# Design review: a nanobody against sirohydrochlorin cobaltochelatase

## The starting design and how it sits

The target is sirohydrochlorin cobaltochelatase from Pseudomonadota, possibly a single domain of it. The binder is a 124-residue nanobody.

Target sequence: MQKRGLGIVLLAHGSRDIRWRAPVEAVARRVADRDASVEVRCAYLELSQPDLKTAVADLVAGGAQAVRIMPLFLGMGKHLREDLPRLLEEVRALHPQVPVELTPSVGEEPEVLELLARLALGS

Starting design: QVQLVETGGGLVQPGGSLRLSCAASGFTFSLDGMGWARQVPGKGLEWVSYISMLHRTYYQSSVKGRFTISRDNAKSTVYLQMNSLKPEDTAVYYCARGGEFYTYPGDVSGFAYWGQGTQVTVSS

Computed backbone of the complex, before any changes:
Amino acid sequence: MQKRGLGIVLLAHGSRDIRWRAPVEAVARRVADRDASVEVRCAYLELSQPDLKTAVADLVAGGAQAVRIMPLFLGMGKHLREDLPRLLEEVRALHPQVPVELTPSVGEEPEVLELLARLALGS
Amino acid sequence: QVQLVETGGGLVQPGGSLRLSCAASGFTFSLDGMGWARQVPGKGLEWVSYISMLHRTYYQSSVKGRFTISRDNAKSTVYLQMNSLKPEDTAVYYCARGGEFYTYPGDVSGFAYWGQGTQVTVSS
Repeated sequence: MQKRGLGIVLLAHGSRDIRWRAPVEAVARRVADRDASVEVRCAYLELSQPDLKTAVADLVAGGAQAVRIMPLFLGMGKHLREDLPRLLEEVRALHPQVPVELTPSVGEEPEVLELLARLALGS
Repeated sequence: QVQLVETGGGLVQPGGSLRLSCAASGFTFSLDGMGWARQVPGKGLEWVSYISMLHRTYYQSSVKGRFTISRDNAKSTVYLQMNSLKPEDTAVYYCARGGEFYTYPGDVSGFAYWGQGTQVTVSS
């Protein structure tokens, strides 16, 4: 019987430039280093694999009992504000027995804003 | 029918503690985020704290470190442990159900379905 736990998807915009993935993958590695019991995937809205549905399906197939989706965006335009809730609904419909939550984007997280302000000041 | 019933308010001296409870019914509690807001006398409704369905927690800066939000899904109950209370914490505290897709911290507009409130008075 597989040990169950939290799966995390780091959701980002994609790019045709493969180097774009490096910061997203660096965050994923830091998460895994802090807690080896958590499964982490990177997923991309466009231009890169895997997409969100594939990443969540992979985590659920691997035995995740809950999934947290963390969008790595500083800003969210109106399309994303409308499309992301609908994408979440689709993912939840595919996995009705697994709780799936969407966190605020990193640009809406107070601790991230404070960190960025400190970095801008050089402190 | 959604019901949220707050308890645990009262009169307490500065520096004291209170634990608020909110019993929820009429929806699948474990699938929703829950939060607290307060109505400060002479001011508008103020967001206080939020806990997501997967236990991620958020706090207004003025209460961070003093207040702790928690939930017990088996009892369909959310709690607010308030320590080191100050006179400015005096308010009617409301429990609220988060919106299905809304996890935006600091904004009461994302809360749906509100309880009737419980009075907290911090005074000597």

All structures and outcomes here are computed predictions, and no affinity has been measured. Residues are numbered sequentially along each chain, without an antibody numbering scheme.

The binder's CDR2 lies against the target's strands. Binder S52 hydrogen-bonds to target E101, and binder M53 rests on target P99 and E101. Binder L54 lies over target A66, R68 and E101, with backbone hydrogen bonds to R68 and E101. In the adjoining target loop, T103 hydrogen-bonds to binder R56, while E109 forms a salt bridge with that arginine and a hydrogen bond with binder Y58. Framework K64 pairs with target E111.

CDR3 reaches the helices. Binder F101 meets target P85 and E89, binder Y104 meets target E108, and binder P105 touches target P104 and P110. Binder E100 sits near the like-charged target E89.

Each step makes one swap in the binder and is compared with the reference, the best design up to that point.

## CDR2 and the loop around target E109

Step 1 is M53N, replacing the methionine that rests on target P99 and E101. Should this swap be made, recognition of the target is predicted to deteriorate, so the starting design remains the reference. The asparagine cannot be placed reliably. A short, polar side chain probably covers the proline ring and the glutamate's carbon stem less well.

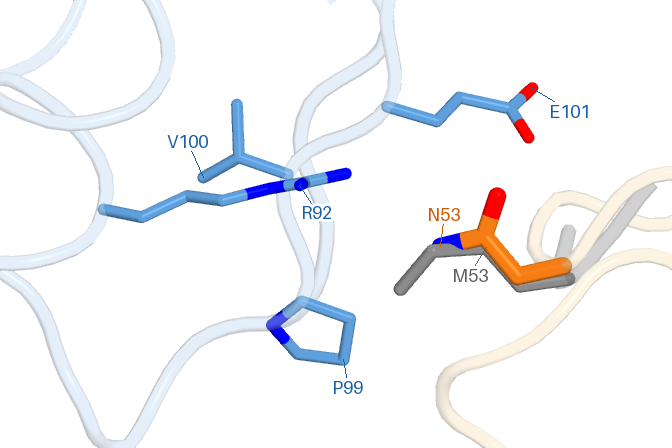
M53N laid onto the earlier design's pose, with the old side chain gray, the new one orange and target R92, P99, V100 and E101 blue. These views use one predicted model apiece and draw its polar contacts as dashes; a bond that most other predictions lack is treated as absent in the text.

Step 2 is G106Y, at a CDR3 glycine with no consistent target contact. The swap improves predicted binding and becomes part of the reference. The tyrosine hydrogen-bonds to target E109 and lies against E109 and P110. Binder Y58 gives up its hold on that glutamate, binder R56 stops packing against target T103, and binder L54 picks up target P99. The ring seems to fill unused space well enough to outweigh the losses.

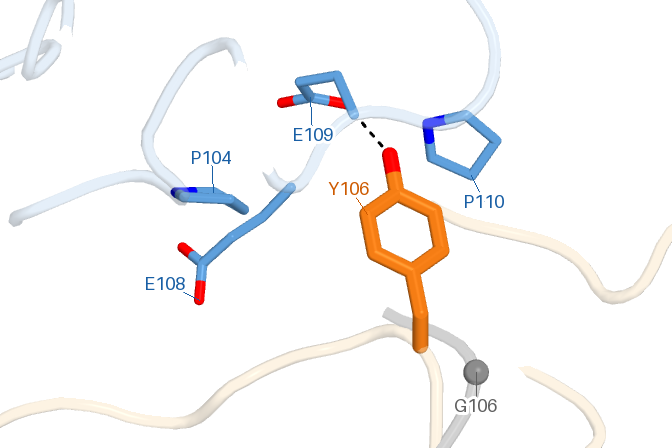
G106Y beside target P104, E108, E109 and P110.

Step 3, R56H, replaces the arginine that forms a salt bridge with target E109. The variant is modelled to bind less strongly than the reference, and R56 stays. The histidine's position is uncertain. Being shorter and mostly uncharged, it is unlikely to preserve the charge pairing.

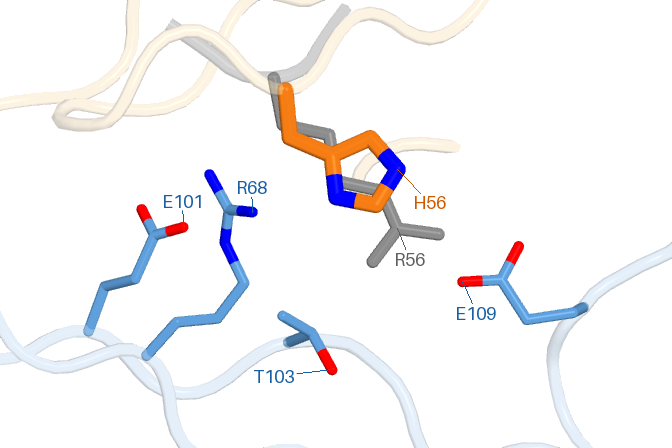
R56H with target R68, E101, T103 and E109.

Step 4 is L54Y. The leucine covers target A66, R68, P99 and E101 and has a backbone hydrogen bond to E101. The computed call is far worse, and L54 is kept. No dependable pose emerges, but a large, rigid ring may crowd the strands and pull the backbone away from them.

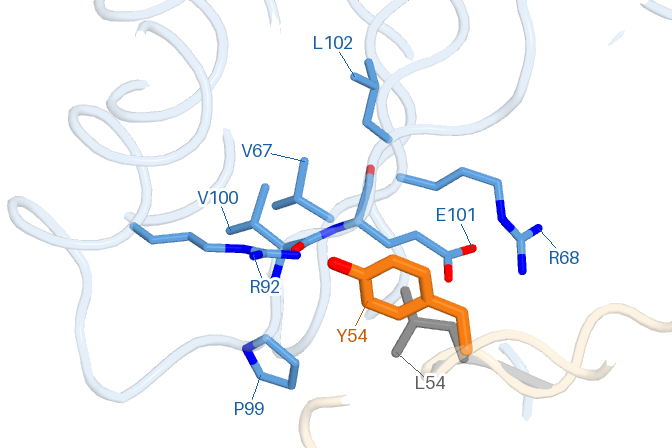
L54Y laid onto the earlier design's pose, near target V67, R68, P99 and E101.

Step 5, M53L, returns to the methionine on target P99 and E101. With this swap, recognition is expected to improve, and L53 joins Y106 in the reference. The leucine touches only target E101, so the contacts do not explain the gain. One possibility is that it keeps the site nonpolar while having less flexibility to lose on binding.

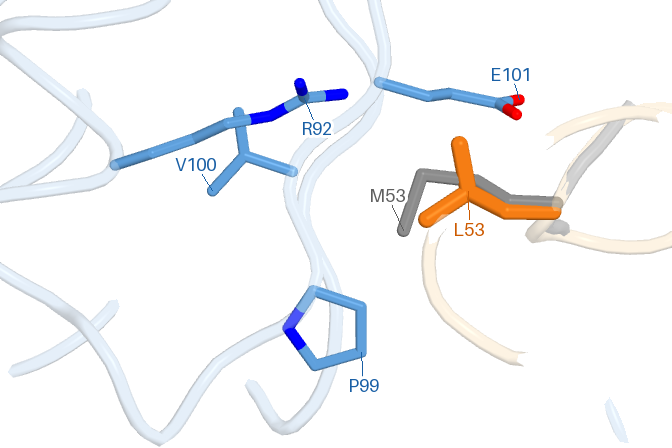
M53L beside target R92, P99, V100 and E101.

Step 6 is Y58K, at a tyrosine that now only grazes target P104. The swap impairs predicted binding and is dropped. The lysine does form a salt bridge with target E109, and binder R56 regains packing against target T103, but binder Y102 loses contact with target L102. Another positive charge may add little at a glutamate already paired with arginine, particularly as it must shed water to get there.

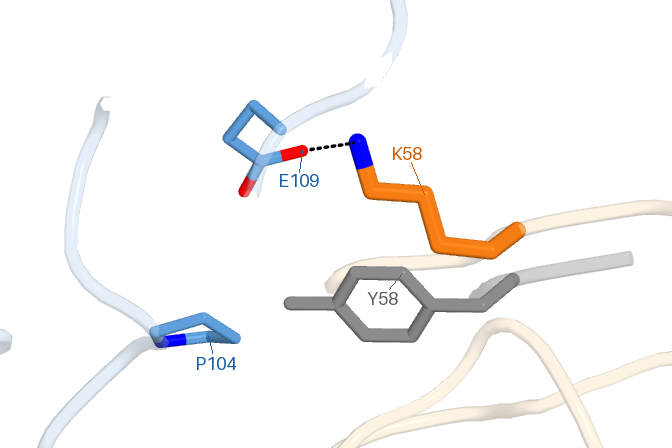
Y58K with target P104 and E109.

Step 7, Y106N, replaces the tyrosine that hydrogen-bonds to target E109 and covers E109 and P110. This variant is predicted to bind far less strongly than the reference, which keeps Y106. The asparagine has no trustworthy placement. Its amide can form hydrogen bonds, but presumably lacks the tyrosine's reach and broad face.

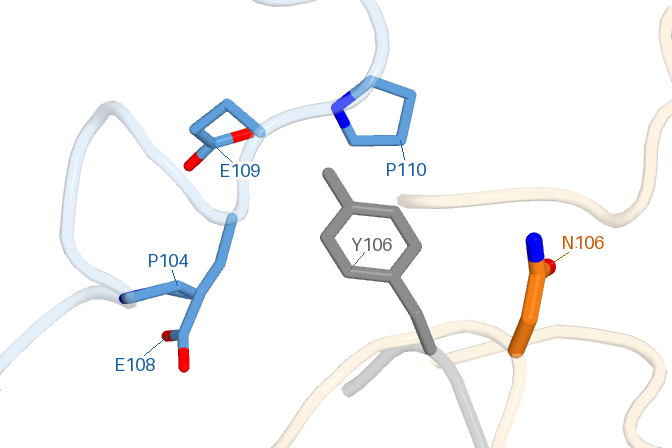
Y106N near target P104, E108, E109 and P110.

Step 8 is L53Y, at the leucine resting on target E101. The modelled call is far worse, so L53 stays. The tyrosine's pose is unresolved, and it is only an inference that the ring is too bulky for this spot against the strand.

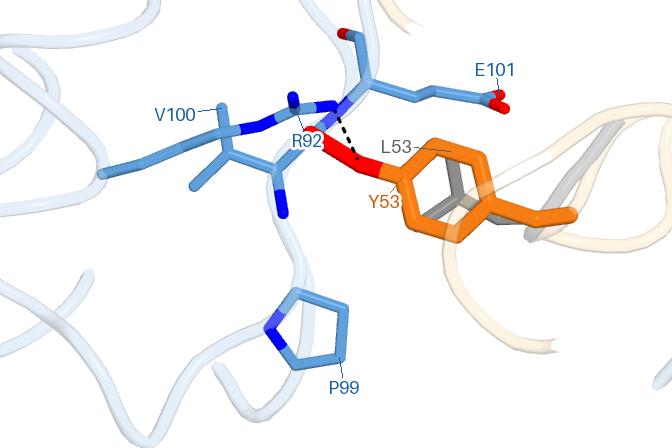
L53Y with target R92, P99, V100 and E101.

## The helix at target P85 to R92 and the neighbouring strand

Step 9, F101V, changes the CDR3 phenylalanine that lies on target P85 and E89. Should valine take its place, predicted recognition improves greatly, and V101 enters the reference alongside L53 and Y106. The valine still touches both target residues and adds a backbone hydrogen bond to target R92. A compact side chain probably lets the loop's main chain move closer to the helix.

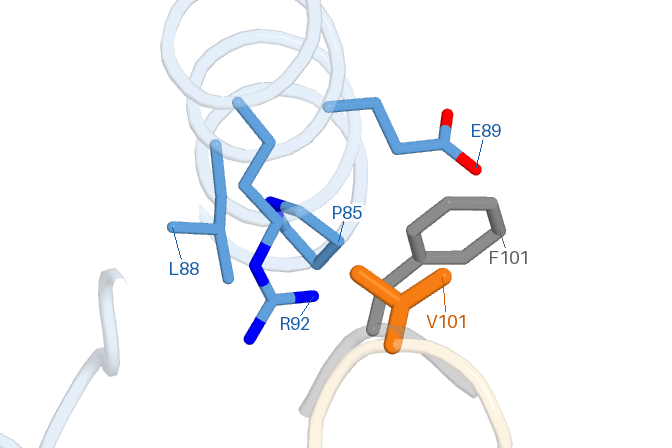
F101V beside target P85, L88, E89 and R92.

Step 10 is V101Y, replacing the valine that touches target P85 and E89 and bonds through its backbone to target R92. The swap severely impairs computed binding, and V101 stays. Of those contacts, the tyrosine keeps only E89. A new hydrogen bond from binder Y102 to target E108 does not appear to compensate. Like phenylalanine, tyrosine seems to hold the backbone too far from the helix.

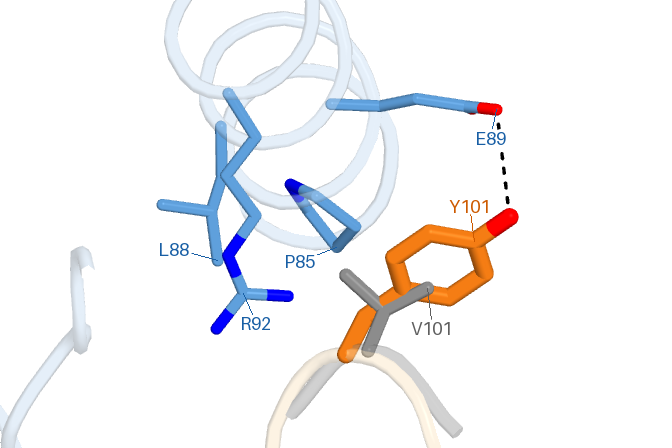
V101Y beside target P85, L88, E89 and R92.

Step 11, L53F, again replaces the leucine on target E101. The variant is expected to bind far less strongly than the reference and is set aside. The phenylalanine reaches target P99 as well as E101, but neighbouring binder L54 loses its packing against target R68 and its backbone hydrogen bond to target E101. This suggests that a ring at position 53 levers its neighbour out of place, which would also fit the tyrosine result.

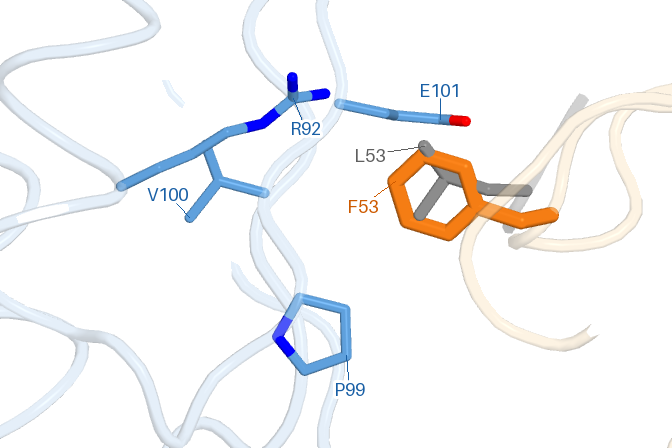
L53F near target R92, P99, V100 and E101.

## CDR3 over target P104 to P110

Step 12 is Y106L, at the tyrosine that bonds to target E109 and lies against E109 and P110. The predicted call is worse, and Y106 is kept. The leucine settles on target P104 instead, and binder Y58 takes back target E109. Binder R56 comes close to the like-charged target R68, and binder V101 loses its backbone bond to target R92. Nonpolar bulk apparently replaces only part of what tyrosine provides.

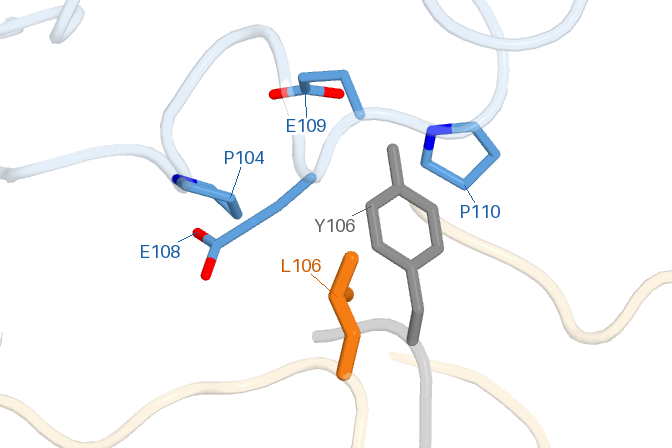
Y106L with target P104, E108, E109 and P110.

Step 13, Y106G, puts the starting glycine back in place of the tyrosine on target E109 and P110. With this swap, modelled recognition deteriorates sharply, and the reference is unchanged. The glycine makes no lasting contact, and binder V101 loses both target E89 and its bond to target R92. The tyrosine may therefore help to position the rest of CDR3.

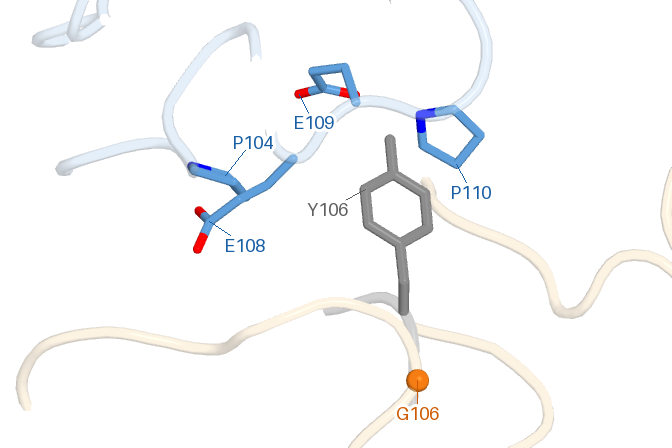
Y106G beside target P104, E108, E109 and P110.

Step 14 is Y106T, replacing the same tyrosine at target E109 and P110. It greatly impairs predicted binding and is not kept. The threonine finds no steady partner. Binder Y58 returns to target E109 and binder Y102 meets target P85, but binder V101 loses its contacts with the helix. A hydroxyl on so short a side chain probably cannot span the gap.

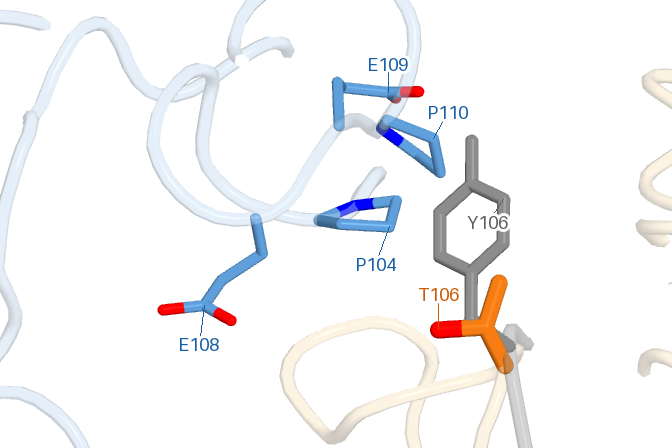
Y106T near target P104, E108, E109 and P110.

Step 15, P105M, changes the binder proline that rests on target P104. The variant is computed to bind far less strongly than the reference, so P105 stays. The methionine still touches target P104, binder E100 gains a salt bridge with target R92, and binder Y102 meets target P85. Binder V101, however, loses target P85, E89 and R92. Proline's restricted backbone likely holds the loop in the shape that seats the valine.

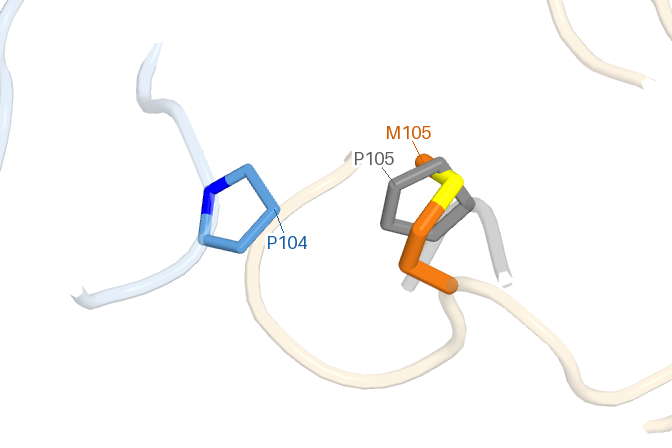
P105M beside target P104.

## The interface as a whole

The best design of the series carries M53L, F101V and G106Y. It is predicted to bind far better than the start, and its modelled interface is moderately confident.

Final design: QVQLVETGGGLVQPGGSLRLSCAASGFTFSLDGMGWARQVPGKGLEWVSYISLLHRTYYQSSVKGRFTISRDNAKSTVYLQMNSLKPEDTAVYYCARGGEVYTYPYDVSGFAYWGQGTQVTVSS

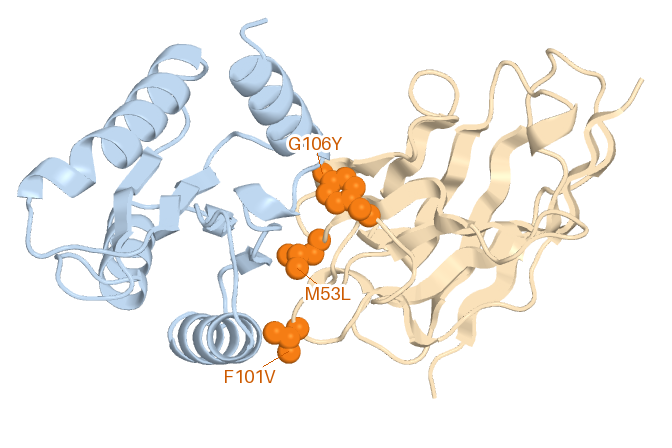
The final complex, with the target pale blue, the binder pale orange and the side chains from M53L, F101V and G106Y as orange spheres.

On the strands around target R68 and E101, the predictions favor medium-sized aliphatic side chains: leucine at binder positions 53 and 54, beside the hydrogen bond from S52. They disfavor the aromatic rings tried at these positions, and a short polar residue at 53.

Around target E109 and P110, they favor arginine at binder position 56 for its charge and tyrosine at 106, which both packs and hydrogen-bonds. Every smaller residue tried at 106 ranks lower, and tyrosine is preferred to lysine at 58. Binder S52, K64, Y102 and Y104 also contact the target, but their preferences are untested.

At the helix bearing target P85, E89 and R92, the predictions favor a compact valine over an aromatic ring at binder position 101, with proline kept at 105 farther along the loop. They count against swaps that cost the backbone hydrogen bond from binder L54 to target E101, or from binder V101 to target R92, even when new side-chain contacts appear.